Nanobody design review: a bacterial triple tyrosine motif-containing protein

Target, a bacterial triple tyrosine motif-containing protein (possibly a single domain of it): QDDVSISKAKLEKVEVSYNGNVITNGEIGVEKNYVIKGYGNSENGVLYQFWVKDLSTNSWTMIRDYGETNSFNYTPTKAGKYLIGIHVKDKYSKENLDDFIYENYDVSISKAKLEKVEVSYNGNV

Starting nanobody: QVQLVESGGGLAKPGGSLRLSCVATGTIPNILDMGWYRQAPGKDRELVAEIIYRGIINYADSVKGRFTISRDDAKNAVYLQMSDLKSEDTAVYYCNILRLPGDSSSNDLEYYWGQGTRVTVSS

The site lies mostly on the target's strands, which present aromatics (Trp51, Trp60, Phe100, Tyr102), aliphatic surface (Met62, Leu83) and polar groups (Gln49, Lys53, Asn58, His87, Asp99). Loops add Asp65 and the stretch from Lys94 to Leu97. All structures and effects on binding here are computational predictions, and none is measured. Numbering runs sequentially along each chain, without an antibody scheme. Every replacement is made in the binder and judged against the template, meaning the best design so far. The first template is the starting nanobody, for which no reliable pose is predicted.

Round 1. Ile57Thr changes CDR2, where the unplaced starting design gives the isoleucine no contacts to assign. The replacement is worth a look, because it is predicted to improve binding, and the variant becomes the template. Thr57 makes no lasting contact with the target, so the contacts do not explain the gain. A smaller, more polar residue may help the loop indirectly.

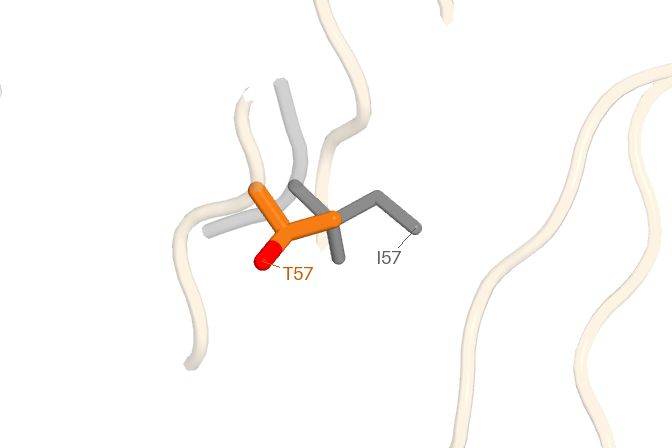
Ile57Thr is shown with the old side chain gray and the new one orange; target residues are blue in the close-ups, though none is near enough to draw here. These views use one predicted model apiece and draw its polar contacts as dashes; the text follows the consensus of the predictions, so the two can differ.

Round 2. Tyr53Trp and Ile56Glu in CDR2 come with Asp103Val and Ser106Thr in CDR3. In the template, Tyr53 rests on target Phe100, Ile56 lies against target Leu83, Asp103 has a backbone hydrogen bond with target Asn96, and Ser106 has no regular partner. It seems from the prediction that this variant binds less strongly, and the template stays. The variant cannot be placed with confidence. Putting a carboxylate against a leucine is a plausible cost, but no replacement is isolated.

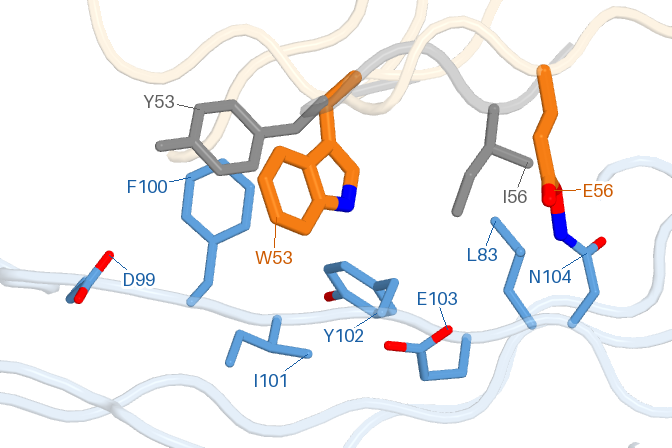
Tyr53Trp and Ile56Glu are shown with target Leu83 and the stretch from Asp99 to Asn104.

Round 3. The replacements are Tyr53Met, Asn58Val, Asp103Tyr and Leu109Tyr. Tyr53 and Asp103 sit as before, binder Asn58 in CDR2 grazes target Leu55, and Leu109 in CDR3 packs against target Trp51 and Trp60. The way I see it, the set is a predicted loss for binding, and it is dropped. Again no dependable pose emerges. A rigid tyrosine may fit the tryptophan pair poorly, though the other changes could equally be responsible.

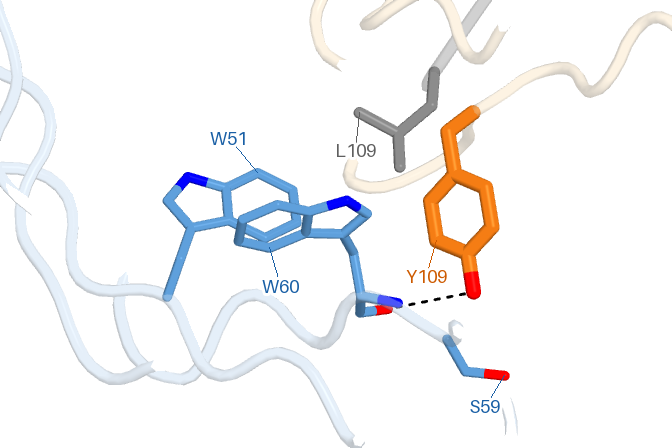
Leu109Tyr is shown with target Trp51, Ser59 and Trp60.

Round 4. Leu100Asp replaces a CDR3 leucine that lies against target Asn96 and Leu97. Computed against the template, the outcome is strongly negative for binding, and the leucine stays. The modelled complex loses its defined pose. Since the replacement stands alone, the position evidently matters: aspartate probably gives up hydrophobic packing and brings a charge that is costly to shield from water.

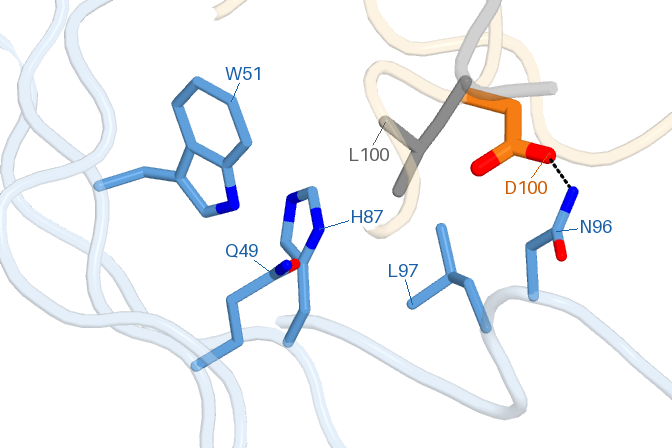
Leu100Asp is shown with target Gln49, Trp51, His87, Asn96 and Leu97.

Round 5. Asn30Gly, Gly55Ser and Gly102Ser alter each CDR in turn. Asn30 packs against target Leu97, Gly55 has no consistent contact, and Gly102 only brushes target Asn96. The combination is worth a look, because predicted binding hardly moves, and the template is unchanged. Gly30 keeps only a faint contact with target Leu97, and the serines behave like the glycines they replace. The asparagine's packing appears dispensable, unless opposing effects cancel.

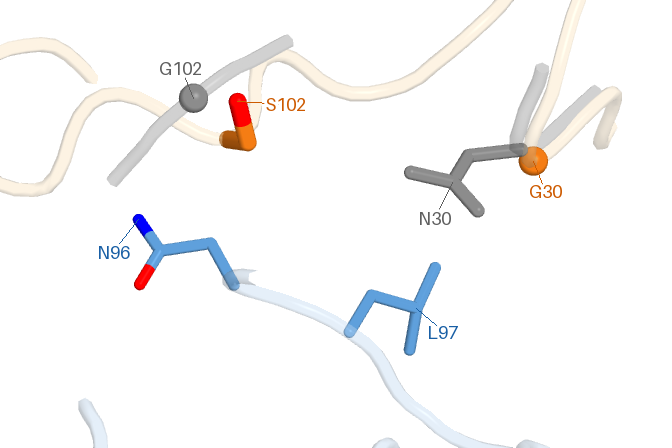
Gly102Ser and Asn30Gly are shown with target Asn96 and Leu97.

Round 6. Asn30His acts alone on the CDR1 residue that touches target Leu97. In the model, the variant seems to bind about as strongly as the template, and it is not adopted. His30 keeps the packing and hydrogen-bonds to the backbone of target Leu97, while binder Leu100 gains contact with target His87. A new hydrogen bond need not pay, perhaps because it merely replaces one to water.

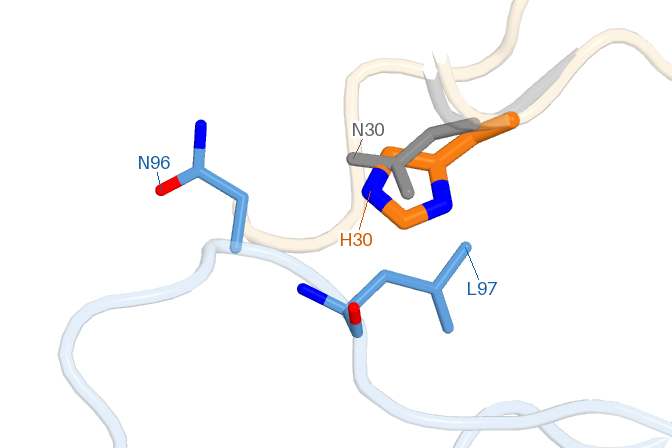
Asn30His is shown with target Asn96 and Leu97.

Round 7. Pro29Arg and Asp33Glu in CDR1 join Arg54Lys in CDR2 and Pro101Ser in CDR3. Pro29 and Arg54 have no settled partners, Asp33 forms a salt bridge with target Lys53 and a hydrogen bond with target Trp60, and Pro101 has a backbone hydrogen bond with target Asn96. As I read it, this is a predicted gain for binding, and the variant becomes the template. Arg29 packs and forms a salt bridge with target Glu95. Glu33 keeps the aspartate's bonds and adds packing on target Trp60. Ser101 retains the backbone bond, Lys54 remains free, and binder Ile56 picks up target Tyr102. The new charge pair and the longer acid are both plausible contributors, but their effects cannot be separated.

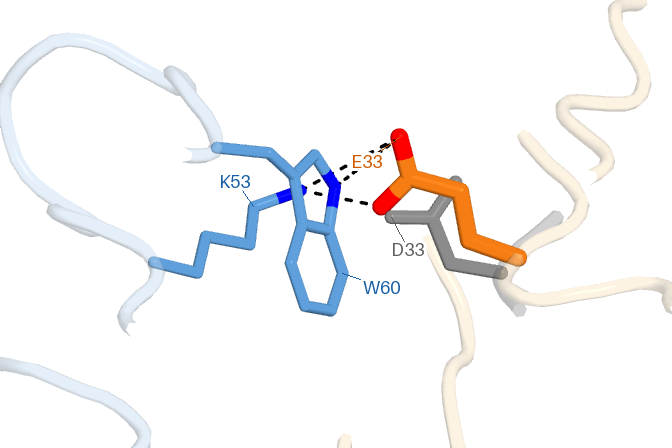
Asp33Glu is shown with target Lys53 and Trp60.

Round 8. Ser104Pro changes a CDR3 residue that skims target Lys89 and Asn96. The computed outcome against the template is positive for binding, and the proline is carried forward. Pro104 touches the same residues just as lightly, while binder Leu32 now packs against target Phe100. With so little local change, proline may be helping by restraining CDR3 in a useful shape.

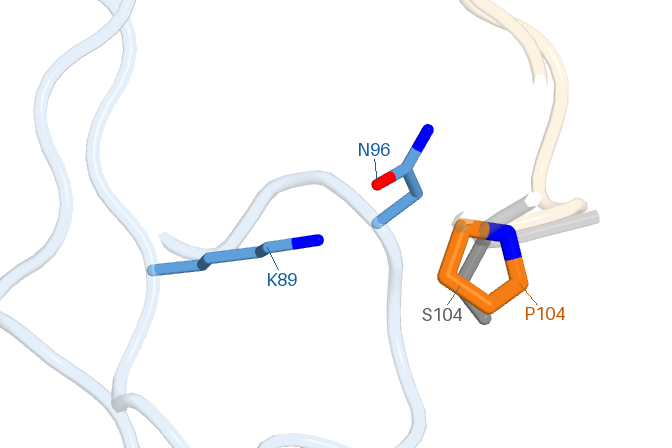
Ser104Pro is shown with target Lys89 and Asn96.

Round 9. Asn58Gln, Pro104Leu, Asn107Thr and Leu109Met come together. Binder Asn58 and Pro104 make only glancing contacts, and Leu109 sits on the target's tryptophan pair. Asn107, in CDR3, hydrogen-bonds to target Gln49 and Asp65 and packs on target Met62. The set is worth a look, because it is predicted to impair binding severely, and it is dropped. Gln58 packs on target Leu55, binder Glu50 bonds to target Asn58, and Met109 keeps the tryptophans. However, Leu104 remains peripheral, Thr107 loses the asparagine's hydrogen bonds, and binder Asp103 and Leu32 release target Asn96 and His87, respectively. Losing both the amide and the proline's restraint may unsettle CDR3.

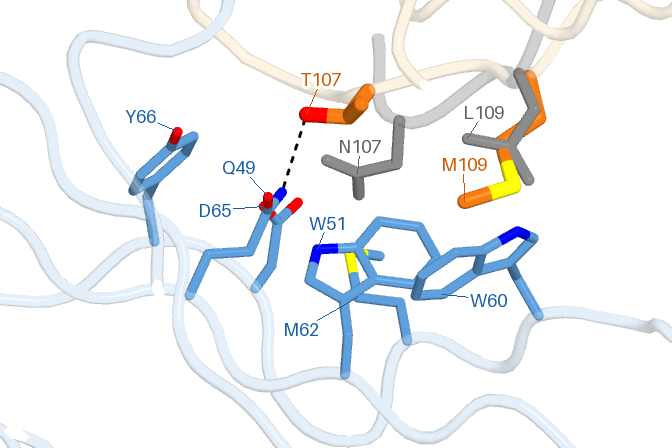
Asn107Thr and Leu109Met are shown with target Gln49, Trp51, Trp60, Met62, Asp65 and Tyr66.

Round 10. Leu109Met now stands alone, replacing the leucine on target Trp51 and Trp60. It seems that the variant binds less strongly in the prediction, so the template stays. Met109 packs on the same rings, binder Asn30 gains a hydrogen bond to the backbone of target Leu97, and binder Asn107 reaches target Trp51. These contacts do not account for the decline, though methionine's greater flexibility might.

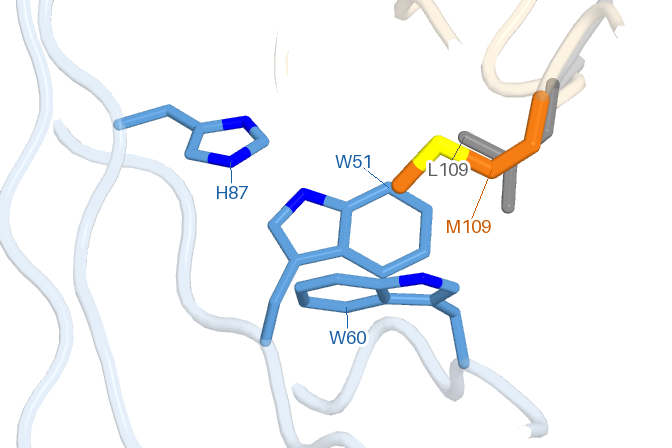
Leu109Met is shown with target Trp51, Trp60 and His87.

Round 11. Asn30Arg replaces the asparagine that rests on target Leu97. To my eye, this is a large predicted loss for binding, and it is not kept. Arg30 forms a salt bridge with target Glu95 and a hydrogen bond with target Asn96, but leaves Leu97. Binder Leu32 loses target His87, and binder Asp103 loses its backbone bond with target Asn96. Since glycine and histidine were tolerated earlier, the likely trouble is a long, charged side chain disturbing neighbouring contacts.

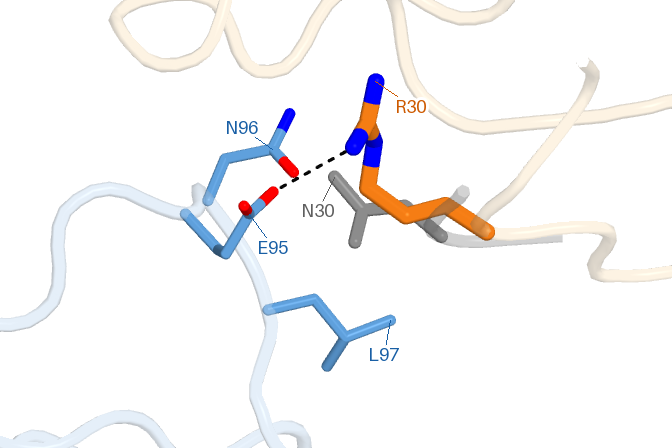
Asn30Arg is shown with target Glu95, Asn96 and Leu97.

Round 12. Asn30Arg is combined with Glu33Gln and Leu109Ser. In the template, these positions engage target Leu97, target Lys53 and Trp60, and the target's tryptophan pair, respectively. The computed result is strongly negative for binding, and the template holds. The pose shifts, putting Arg30 on target Leu97 and Phe100, while Gln33 and Ser109 have no stable contacts. Framework Tyr37 loses its hydrogen bond to target Asn58, and binder Glu50 its salt bridge to target Lys53. Binder Leu32, Ile56 and Leu100 find new packing partners. Removing a charge and a hydrophobic anchor could explain the shift, but Arg30 alone already carries a heavy predicted cost.

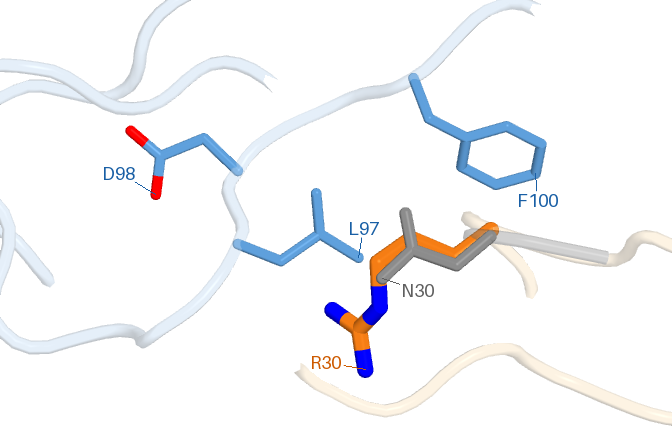
Asn30Arg is shown with target Leu97, Asp98 and Phe100, with the old binder laid onto the new pose.

Round 13. Asn30Arg comes with Ser101Pro and Asn107Arg. Asn30 touches target Leu97, Ser101 has its backbone bond with target Asn96, and Asn107 engages target Gln49, Asp65 and Met62. This grouping is worth a look, because it sharply impairs predicted binding, and it is discarded. No trustworthy pose remains. Arginine may be too long for the site of Asn107 despite the nearby acid, though Arg30 again confounds the reading.

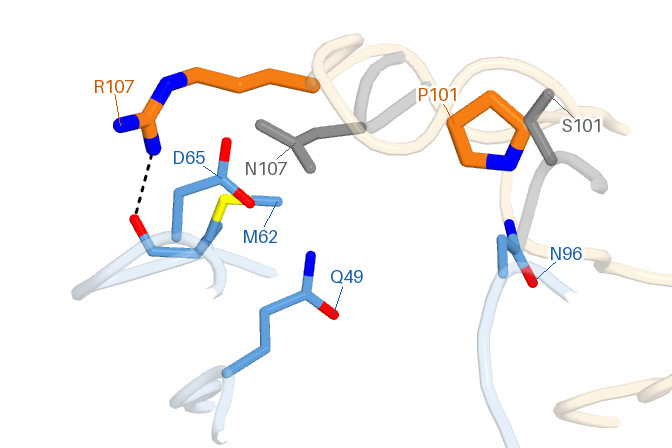
Asn107Arg and Ser101Pro are shown with target Gln49, Met62, Asp65 and Asn96.

Round 14. The replacements are Asn30His, Tyr53Gly and Leu109Met. Asn30 lies on target Leu97, Tyr53 on target Phe100 and Ile101, and Leu109 on target Trp51 and Trp60. The modelled variant seems to bind more strongly, and it becomes the template. His30 keeps target Leu97 and hydrogen-bonds to target Glu95, Met109 keeps the tryptophans, and Gly53 has only slight contact with target Phe100 and Tyr102. Binder Lys54 gains a salt bridge with target Asp99 and a hydrogen bond to the backbone of target Phe100, and binder Ile52 reaches target Tyr102. Binder Leu32 gives up target His87 and Phe100, and Glu33 loses its packing on target Trp60. Removing the tyrosine may let CDR2 settle against the strand. That would fit the earlier showings of His30 (neutral) and Met109 (unfavorable), but Gly53 is never tested alone.

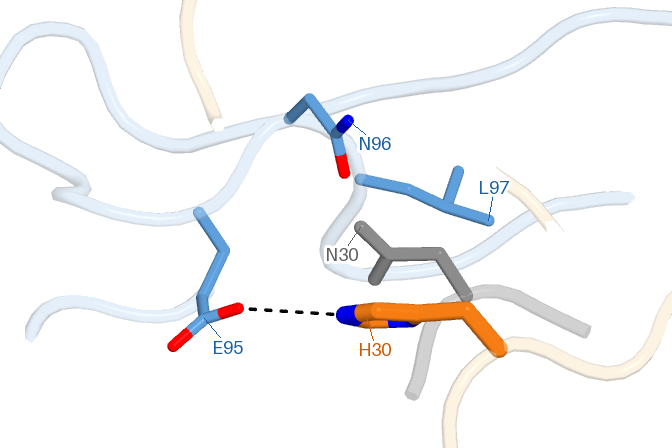
Asn30His is shown with target Glu95, Asn96 and Leu97.

Round 15. Ile28Leu changes a CDR1 residue with no persistent target contact. The way I see it, this is a predicted gain for binding, and the variant takes over as template. Leu28 has no persistent contact either, but binder Lys54 no longer sits close to the like charge of target Lys10. A subtle repositioning may relieve repulsion, though the link is indirect.

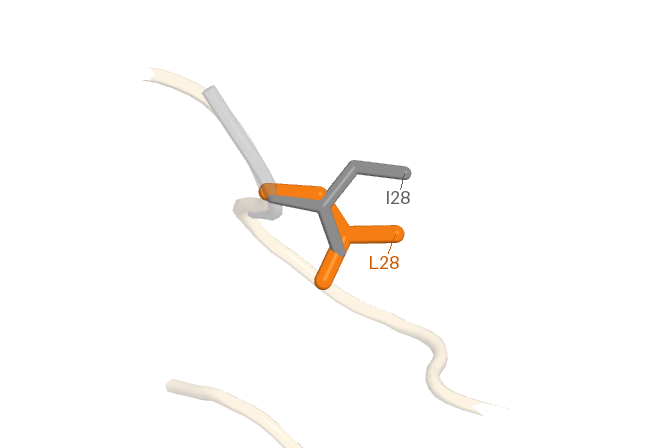
Ile28Leu is shown with no target residue near enough to draw.

Round 16. Arg29Leu, His30Phe, Lys54Arg and Met109Leu are made together. Arg29 by now only grazes target Glu95, His30 engages target Glu95 and Leu97, Lys54 holds target Asp99 and Phe100, and Met109 covers the tryptophan pair. Computed against the template, the outcome is strongly negative for binding, and none is kept. Leu29 still grazes target Glu95, and Phe30 packs there and on Leu97 without a hydrogen bond. Arg54 preserves the lysine's polar bonds but packs on target Ile101, and Leu109 keeps both rings. Binder Ile52 trades target Tyr102 for Trp60, while binder Leu32 and Leu98 gain packing. Hydrophobic residues beside target Glu95 may be the cost, but the contacts do not readily explain its size.

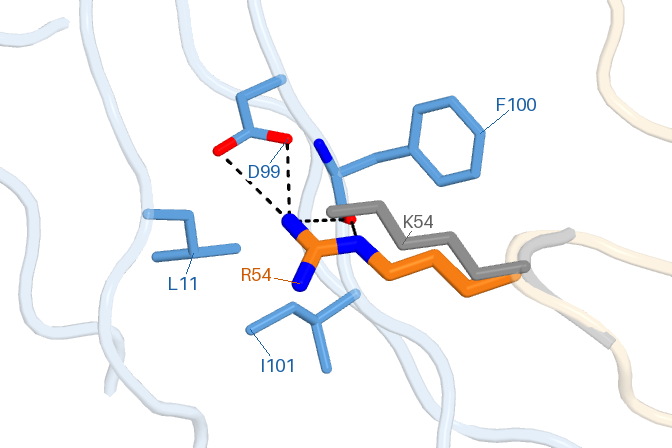
Lys54Arg is shown with target Leu11, Asp99, Phe100 and Ile101.

Round 17. Lys54Trp, Ile56Trp and Asn107Tyr each introduce an aromatic ring. Lys54 bonds to target Asp99 and Phe100, Ile56 packs on target Leu83 and Tyr102, and Asn107 bonds to target Gln49 and Asp65 while touching Trp51 and Met62. The set is worth a look, because it is predicted to impair binding greatly, and the template stays. The variant has no credible pose. Crowding and the loss of well-matched polar groups are both likely causes.

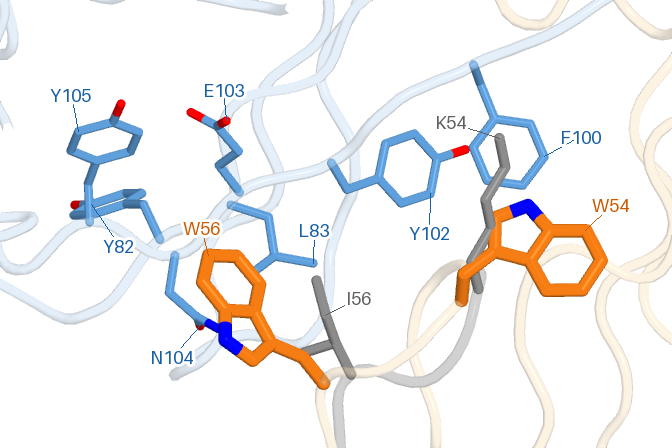
Ile56Trp and Lys54Trp are shown with target Leu83, Phe100, Tyr102 and Asn104, with the variant laid onto the earlier design's pose.

The best design is the round 15 template, which has a confidently modelled interface and is predicted to bind far better than the start. It carries Ile28Leu, Pro29Arg, Asn30His, Asp33Glu, Tyr53Gly, Arg54Lys, Ile57Thr, Pro101Ser, Ser104Pro and Leu109Met.

Final nanobody: QVQLVESGGGLAKPGGSLRLSCVATGTLRHILEMGWYRQAPGKDRELVAEIIGKGITNYADSVKGRFTISRDDAKNAVYLQMSDLKSEDTAVYYCNILRLSGDPSSNDMEYYWGQGTRVTVSS

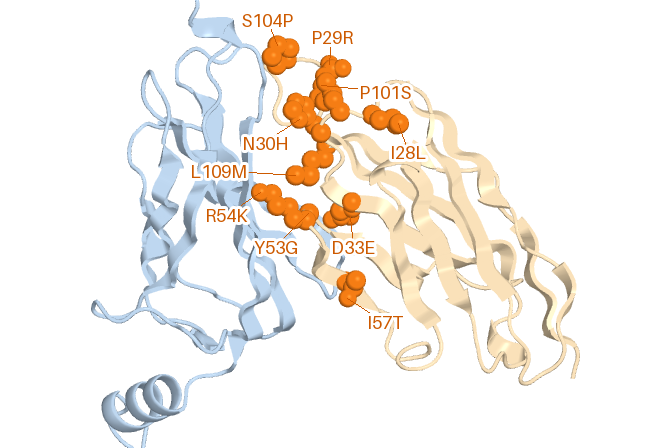
The whole final complex is shown with the target pale blue, the binder pale orange, and side chains that differ from the start as orange spheres.

For this target, the predictions favor moderate-sized hydrophobic side chains on its nonpolar patches: binder Leu100 on target Asn96 and Leu97, binder Ile52 and Ile56 on target Leu83 and Tyr102, and leucine or methionine at binder position 109 on target Trp51 and Trp60. Methionine belongs to the best design, although leucine does better in the only direct comparison.

Around that packing, they favor matched polar groups. Binder Glu33 and Glu50 pair with target Lys53, framework Tyr37 bonds to target Asn58, and binder Lys54, next to Gly53, reaches target Asp99. Binder Asn107 serves target Gln49 and Asp65, and binder His30 meets target Glu95 and Leu97. CDR3 holds target Asn96 through backbone hydrogen bonds at positions 101, 103 and 106, with Pro104 packing on target Glu95 and probably steadying the loop. Binder Thr57 and Leu28 are each favored without lasting contact.

The clearest things to avoid are aspartate at binder position 100 and arginine at 30, each a large predicted loss on its own. Large aromatics at 54, 56, 107 or 109, an acid at 56, and removal of the charge at 33 or the amide at 107 are also disfavored, though only in combination with other replacements.